# Tuning a nanobody against an HNH nuclease domain

Our target was an HNH nuclease domain-containing protein from a Gammaproteobacteria bacterium. Its binding site combined loops with short helical stretches, and the binder was a nanobody of 121 residues. Every structure here was modelled, so every effect on binding is a prediction, not a measurement.

Target sequence: MMTPRQQRLHAMTQQTHDSNCWIWQGQVSNSGYGRVMETQPDRSTKMVSAQTASYHAFVGAVPDGHLVRQRCGQRLCINPDHLELLAV

Starting nanobody: EVQLVESGGGLVQAGGSLRLSCAASGRSISDFTMGWFRQAPGKERTFVARILAIVPLTYYADSVKGRFTISRDNAKNTVYLQMNSLKPEDTAIYYCAAIERGSPSSIPDYWGQGTQVTVSS

Structure prediction before any mutation:
Amino acid sequence: MMTPRQQRLHAMTQQTHDSNCWIWQGQVSNSGYGRVMETQPDRSTKMVSAQTASYHAFVGAVPDGHLVRQRCGQRLCINPDHLELLAV
Amino acid sequence: EVQLVESGGGLVQAGGSLRLSCAASGRSISDFTMGWFRQAPGKERTFVARILAIVPLTYYADSVKGRFTISRDNAKNTVYLQMNSLKPEDTAIYYCAAIERGSPSSIPDYWGQGTQVTVSS
């Protein structure tokens, strides 16, 4: 059973049958990635990539010095199974 | 390489239940989206169910929603398909399948040999 945040993120996508991607339907950055506001622990809000929000909601914290990247190559995909951490 | 072996098929009366198992070896099923497909006589192999690798989100063909349940047990390296309220139309060879996590295609990378399910009226 999904949390309300997980439900909201999933509902903002259109799922593809061919690739199992969750294609983000919300705001898109100039570089072609999804964007969404995320509430931080101190109650502030921060604009983050949609894939980062998805990773955080479904998988766990994103460690300092890491980014979230799509393994599938689809910039708008936020399916947690298609996400990986990349050390930077 | 991962090898997939299905079991649990058989003959069952309509309205009955069966539980299929898919034992994996060679690699952990935690690296895959796991799925079940079926092939009725004279027809193409069709999607039945799948379960994601990282989170236990599941997807079903419309024809089986509410009757079939896919699950996984990573400790046993095994995937299950619980089939309830079986109908003659469910008669098919059932295949376990594995899709590499993050694959750009829904075409499975690995297949089992299949197990026969026959539902009598």

Numbering runs sequentially along each chain, without an antibody scheme. At the start, the nanobody's CDR1, CDR2 and CDR3 loops all met the target's Asp81, with further contacts around Asn20, Trp22, Phe58 and Arg71. Each trial changed the best design so far, the incumbent, and was compared with it. Changed residues always belong to the binder, and their contact partners to the target.

## Trial 1: Leu52 to Phe, Arg101 to Gln, Ser106 to Asn

Leu52 in CDR2 rested against the target's Asp81. In CDR3, Arg101 lay against Arg71 and Asp81 and hydrogen-bonded to the latter's backbone, while Ser106 bonded to the backbone of His17 and Asp18. The binder bearing these changes was predicted to underperform the starting design. It had no reliable pose, so contacts could not explain why.

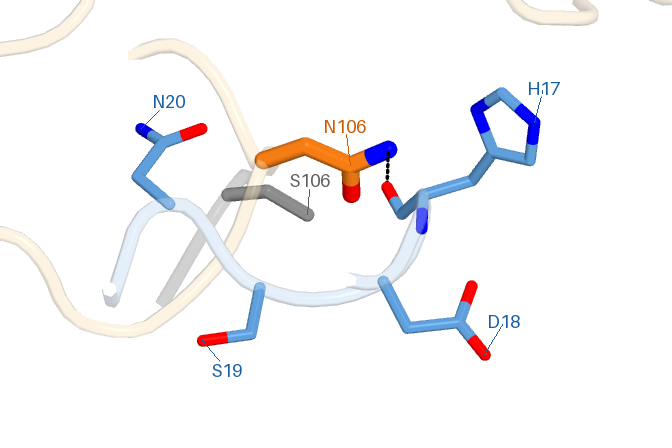
Ser106 to Asn near the target's His17, Asp18, Ser19 and Asn20, with the old side chain gray, the new one orange and target residues blue. Only one of the repeated predictions is pictured each time, with dashes for its possible hydrogen bonds; a bond that most other predictions lack is treated as absent in the text.

## Trial 2: Ile54 to His, Arg101 to Glu

Ile54 in CDR2 touched the target's Val59 and Asp81, with a backbone hydrogen bond to Asp81. Arg101 sat near the like charge of Arg71. Introducing histidine and glutamate decreased the predicted affinity, and the pose became uncertain. Glutamate might have suited Arg71, but it may also have been repelled by Asp81.

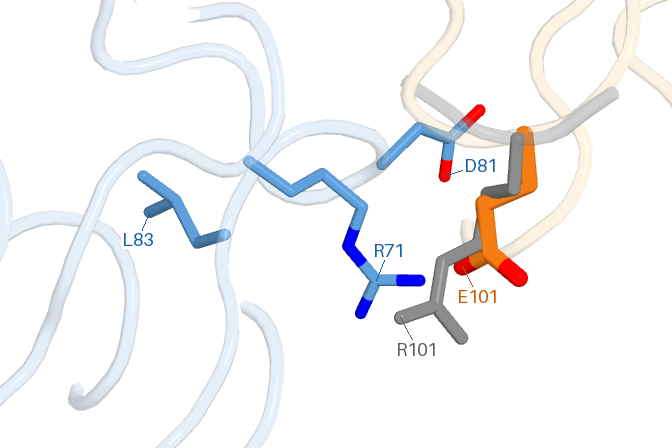
Arg101 to Glu beside the target's Arg71, Asp81 and Leu83.

## Trial 3: Leu52 to Gln, Gly102 to Phe

Leu52 offered the target's Asp81 only a nonpolar surface, and Gly102 in CDR3 merely grazed Arg71, Cys72, Asp81 and His82. This variant was predicted to leave the binder far better able to bind, and it became the incumbent.

Gln52 hydrogen-bonded to Asn79 and Asp81 and lay against Trp22, while Phe102 settled against Arg71, Asp81 and His82. The binder's Arg101 no longer crowded Arg71, and new backbone bonds reached Asp81 and His82. An amide probably suited the polar patch, and a ring the flat faces of arginine and histidine, though their shares could not be separated.

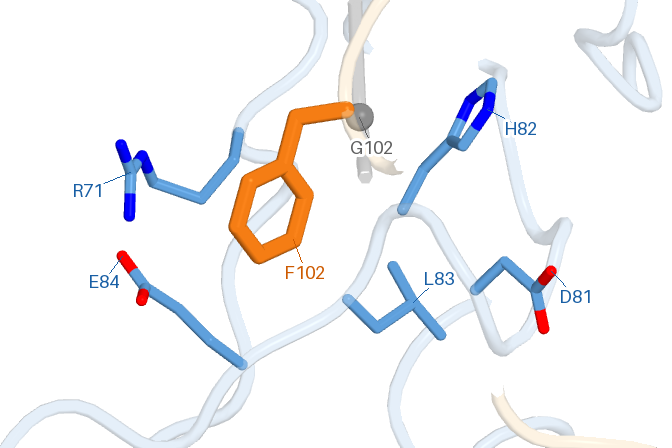
Gly102 to Phe among the target's Arg71, Asp81, His82, Leu83 and Glu84.

## Trial 4: Ser103 to Gly

Ser103 in CDR3 used its backbone to hydrogen-bond to the target's His82. With glycine there, predicted affinity went sharply down. That bond vanished, and the binder's Gln52 and Val55 lost their bonds to Asp81, although Leu57 gained contact with His10. Glycine's flexibility may have unsettled the loop and shifted the wider interface.

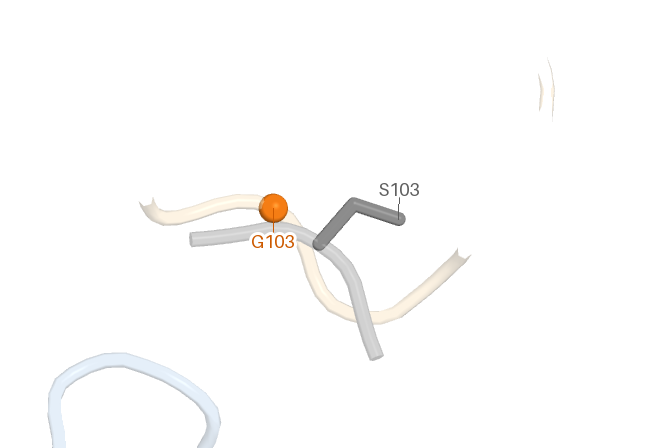
Ser103 to Gly, with no target residue near enough to be drawn.

## Trial 5: Ile54 to Ser, Phe102 to Tyr, Ser103 to Glu

Ile54 leaned on the target's Asp81, Phe102 covered Arg71, Asp81 and His82, and Ser103 bonded to His82. The combination was computed to be strongly unfavorable. Ser54 added a hydrogen bond to Asp81, but Tyr102 retained only Arg71 and His82, and Glu103 lost the backbone bond. The new bond apparently could not offset the disturbance.

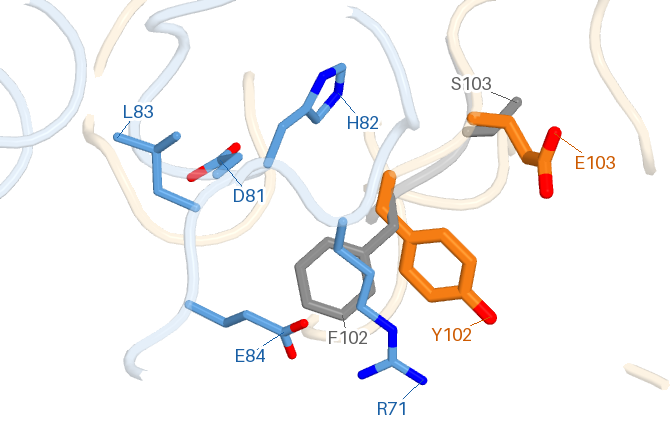
Phe102 to Tyr and Ser103 to Glu near the target's Arg71, Asp81 and His82.

## Trial 6: Val55 to Gln

Val55 in CDR2 touched the target's Phe58 and Pro80 and made a backbone bond to Asp81. Glutamine gave a predicted affinity gain and was carried forward.

Gln55 kept those contacts and also lay against Asp81, so its longer, polar side chain probably fitted this mixed surface better. Elsewhere, the binder's Thr33, Arg101 and Ser103 gained bonds to Asn20, while Phe102 left Asp81 and Ser103 released His82.

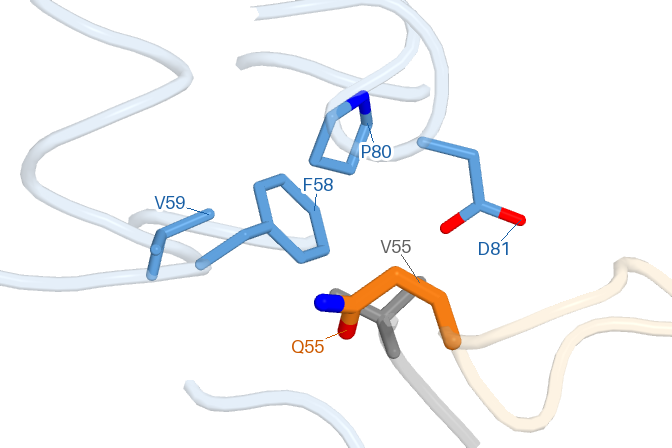
Val55 to Gln beside the target's Phe58, Val59, Pro80 and Asp81.

## Trial 7: Gln52 to Lys, Ser106 to Leu

Gln52 hydrogen-bonded to the target's Trp22, Asn79 and Asp81, and Ser106 to the backbone from His17 to Ser19. The binder bearing lysine and leucine was predicted to fall far short of the incumbent.

Lys52 formed a salt bridge with Asp81 but gave up Trp22 and Asn79. Leu106 lay along Asp18 to Asn20, keeping a backbone bond to Asp18. Lysine only donates hydrogen bonds, whereas glutamine also accepts them, which may have mattered.

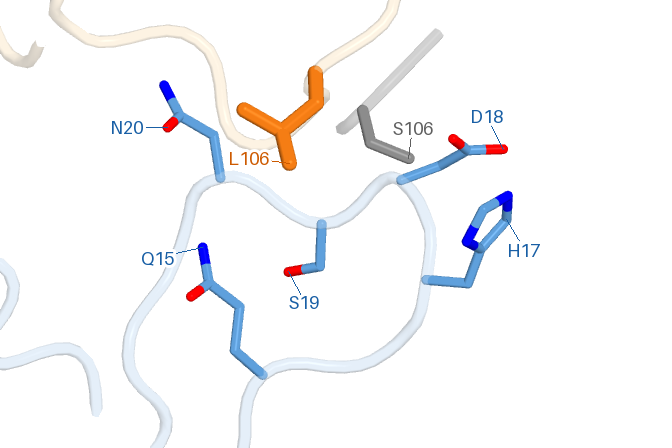
Ser106 to Leu near the target's Gln15, His17, Asp18, Ser19 and Asn20.

## Trial 8: Leu57 to Arg, Phe102 to Met

Leu57 in CDR2 nestled against the target's Met2 and Trp22, and Phe102 against Arg71 and His82. Introducing these changes greatly decreased the expected affinity and left no dependable pose. Either a charge on a greasy patch or the missing ring could have been responsible.

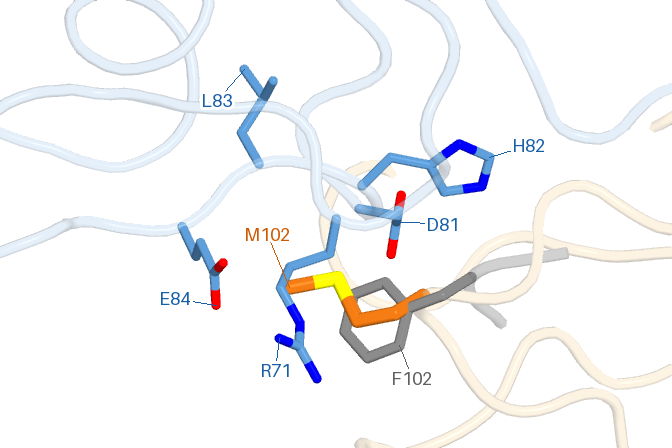
Phe102 to Met near the target's Arg71, Asp81 and His82.

## Trial 9: Thr33 to Asp, Tyr59 to Lys, Arg101 to Glu

Thr33 in CDR1 bonded to the target's Asn20, and Tyr59 in CDR2 touched Gln15 and bonded to Trp22. Arg101 made hydrogen bonds with Asn20, Asp81 and His82. This variant was predicted to be much less able to bind. Its placement was unresolved, but adding acids near Asp81 was a plausible liability.

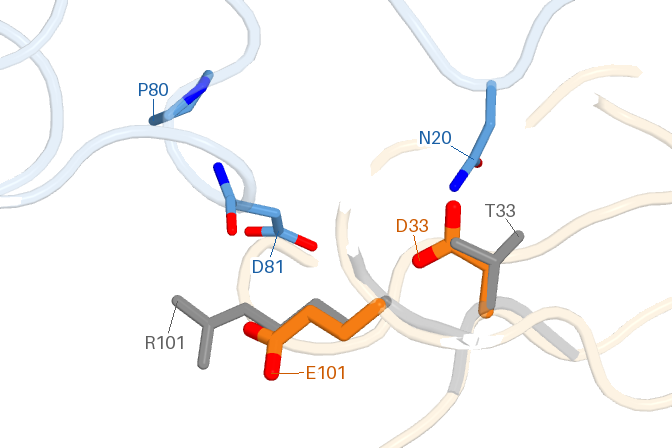
Arg101 to Glu and Thr33 to Asp, laid onto the earlier design's pose, near the target's Asn20, Pro80 and Asp81.

## Trial 10: Ser105 to Thr

Ser105 in CDR3 only brushed the target's Asp18 and Asn20. With threonine, predicted affinity stayed about flat, so the incumbent stood. Thr105 remained peripheral, which probably explained the tolerance, although the binder's Arg50 gained a bond to the backbone of His17.

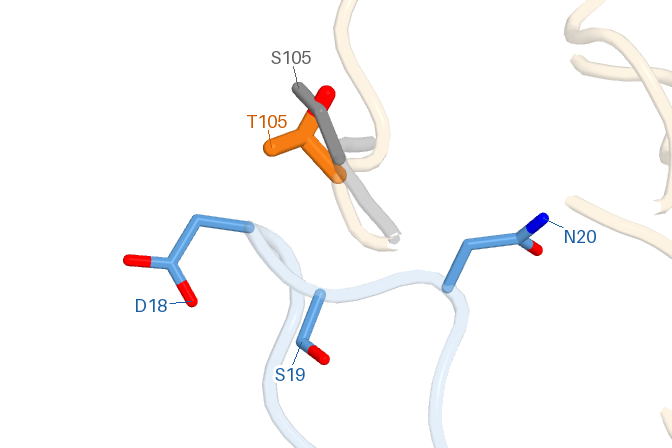
Ser105 to Thr beside the target's Asp18, Ser19 and Asn20.

## Trial 11: Phe102 to Leu

Phe102 rested on the target's Arg71 and His82. Leucine alone was computed to be highly unfavorable. It reached the same partners, but the binder's Arg101 again approached Arg71, and Pro104 lost its backbone bond to Ser19, despite new contacts in CDR2. Hydrophobicity seemed insufficient, and the flat ring probably helped position CDR3.

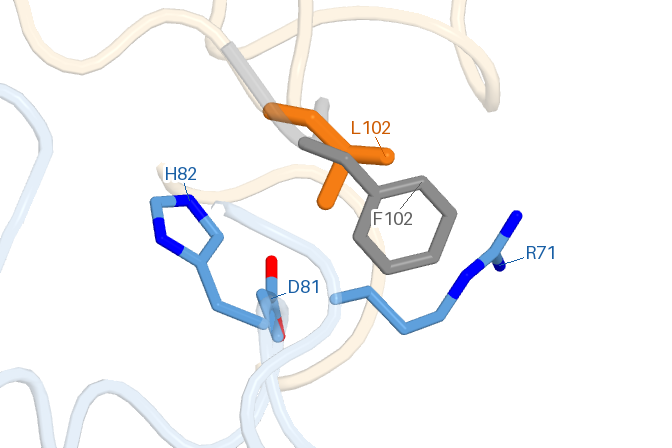
Phe102 to Leu against the target's Arg71, Asp81 and His82.

## Trial 12: Arg50 to Trp, Pro104 to Ile

Arg50 in CDR2 bonded to the target's backbone at Thr16 and Ser19. Pro104 in CDR3 made backbone bonds to Ser19 and Asn20 and touched Gln74. The variant gave a large predicted affinity loss, with no trustworthy pose. Losing either arginine's hydrogen-bond donors or proline's rigidity might have loosened the grip on this loop.

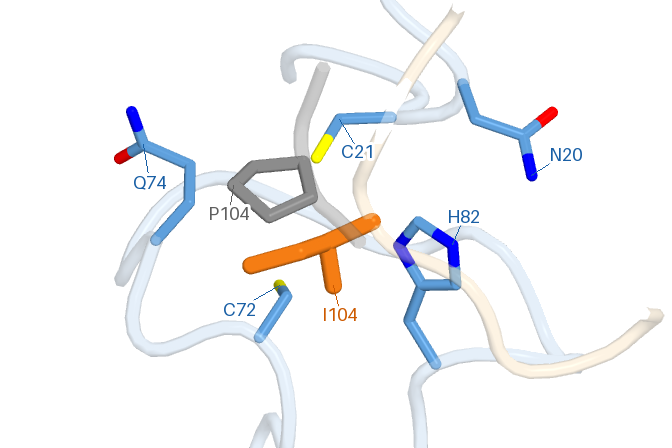
Pro104 to Ile near the target's Asn20, Cys21, Cys72, Gln74 and His82.

## Trial 13: Gln52 to Lys, Ile99 to Leu, Ser103 to Leu

Gln52 linked the target's Trp22, Asn79 and Asp81. In CDR3, Ile99 skimmed Asn20, and Ser103 bonded to it through the backbone. The binder bearing these changes was predicted to underperform the incumbent badly. No convincing pose emerged to explain this, though lysine at 52 had again accompanied a loss.

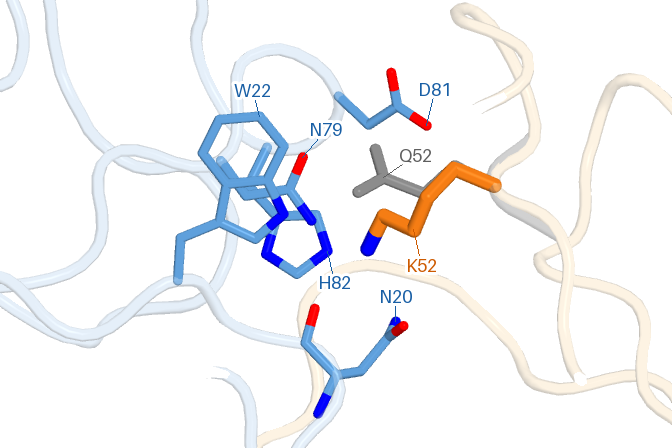
Gln52 to Lys, laid onto the earlier design's pose, among the target's Asn20, Trp22, Asn79, Asp81 and His82.

## Trial 14: Tyr59 to Ser, Arg101 to Lys, Ser103 to Arg

Tyr59 met the target's Gln15 and Trp22, Arg101 spanned Asn20, Asp81 and His82, and Ser103 held Asn20. Introducing these changes steeply decreased the predicted affinity. Keeping a positive charge at 101 did not preserve a reliable pose, and the cause remained unclear.

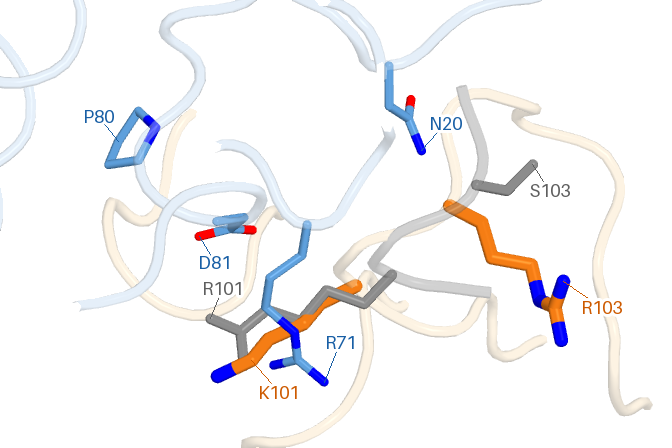
Arg101 to Lys and Ser103 to Arg near the target's Asn20, Arg71, Pro80 and Asp81.

## Trial 15: Leu57 to Phe, Tyr59 to Glu, Ser106 to Gly

Leu57 touched the target's Met2 and Trp22, Tyr59 met Gln15 and Trp22, and Ser106 bonded along His17 to Ser19. This variant was predicted to leave the binder better able to bind, and it became the incumbent.

Phe57 added His10 and Phe58 to leucine's partners. Glu59 made only glancing contact, Gly106 kept just a backbone bond to Asp18, and the binder's Ile99 settled onto Asn20. Filling the aromatic patch plausibly outweighed the lost bonds, but no change was tested alone.

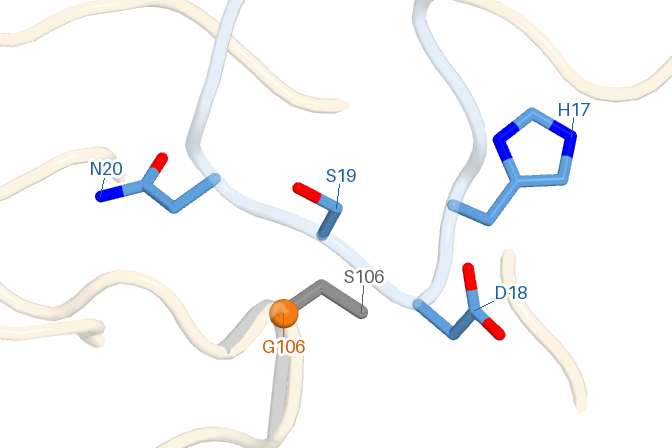
Ser106 to Gly beside the target's His17, Asp18, Ser19 and Asn20.

## Trial 16: Arg101 to Glu, Phe102 to Gln, Ser103 to Thr

These neighbors in CDR3 together engaged the target's Asn20, Arg71, Asp81 and His82. With them replaced, predicted affinity went far down, and the binder could not be placed reliably. Losing the ring and putting an acid near Asp81 were both plausible causes.

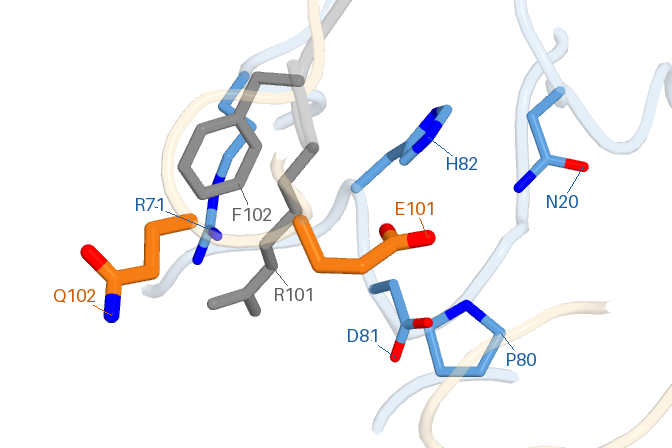
Arg101 to Glu and Phe102 to Gln near the target's Asn20, Arg71, Asp81 and His82.

## Trial 17: Phe57 to Tyr, Ser103 to Ala, Gly106 to Ile

Phe57 sat among the target's Met2, His10, Trp22 and Phe58, while the backbones of Ser103 and Gly106 bonded to Asn20 and Asp18, respectively. The combination was computed to be very unfavorable.

Tyr57 bonded to Gln15 but left Met2 and Phe58. Ala103 and Ile106 kept their backbone bonds, and Ile106 lay along His17 to Asn20, yet the binder's Ile99 lost Asn20 and Pro104 lost Ser19. The hydroxyl may have displaced the ring, or isoleucine may have crowded the loop.

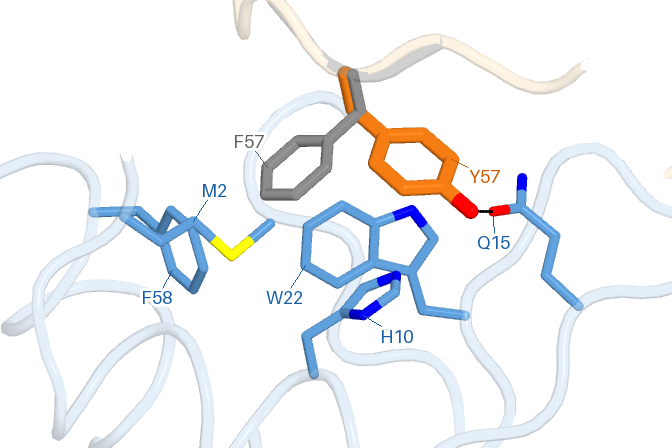
Phe57 to Tyr among the target's Met2, His10, Gln15, Trp22 and Phe58.

## What this target wants from a binder

The best design came from trial 15 and carried Gln52, Gln55, Phe57, Glu59, Phe102 and Gly106. It had a confidently modelled interface and was predicted to bind far better than the start.

Its sequence: EVQLVESGGGLVQAGGSLRLSCAASGRSISDFTMGWFRQAPGKERTFVARIQAIQPFTEYADSVKGRFTISRDNAKNTVYLQMNSLKPEDTAIYYCAAIERFSPSGIPDYWGQGTQVTVSS

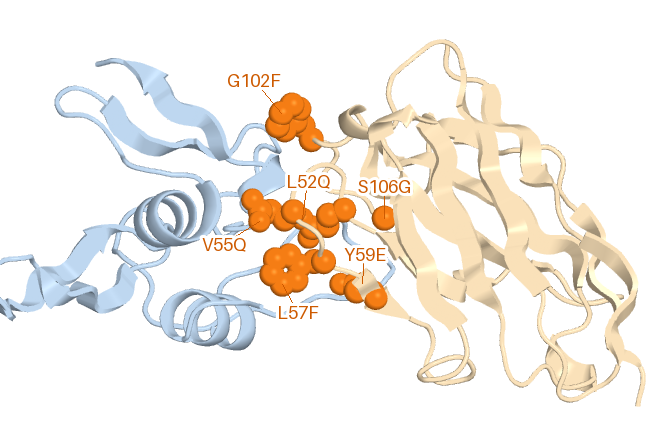
The whole final complex, with the target pale blue, the binder pale orange and side chains that differ from the start as orange spheres.

Around the target's Asp81, the predictions favored neutral amides: binder Gln52 reaching Trp22 and Asn79, and Gln55 lying along Phe58 and Pro80. They favored phenylalanine on either side, at 102 against Arg71 and His82 and, less certainly, at 57 against Met2, His10, Trp22 and Phe58.

Along the target's loop from Thr16 to Asn20, they favored keeping the binder's Arg50 and the backbone bonds of Arg101, Ser103 and Pro104. Position 106 fared best when small, 105 tolerated threonine, and 59 could do without its ring.

The clearest changes to avoid were leucine at 102 and glycine at 103, each a large predicted loss alone. Lysine at 52, bulk at 106 and replacements of Arg101 were also disfavored, though only ever in combination with other changes.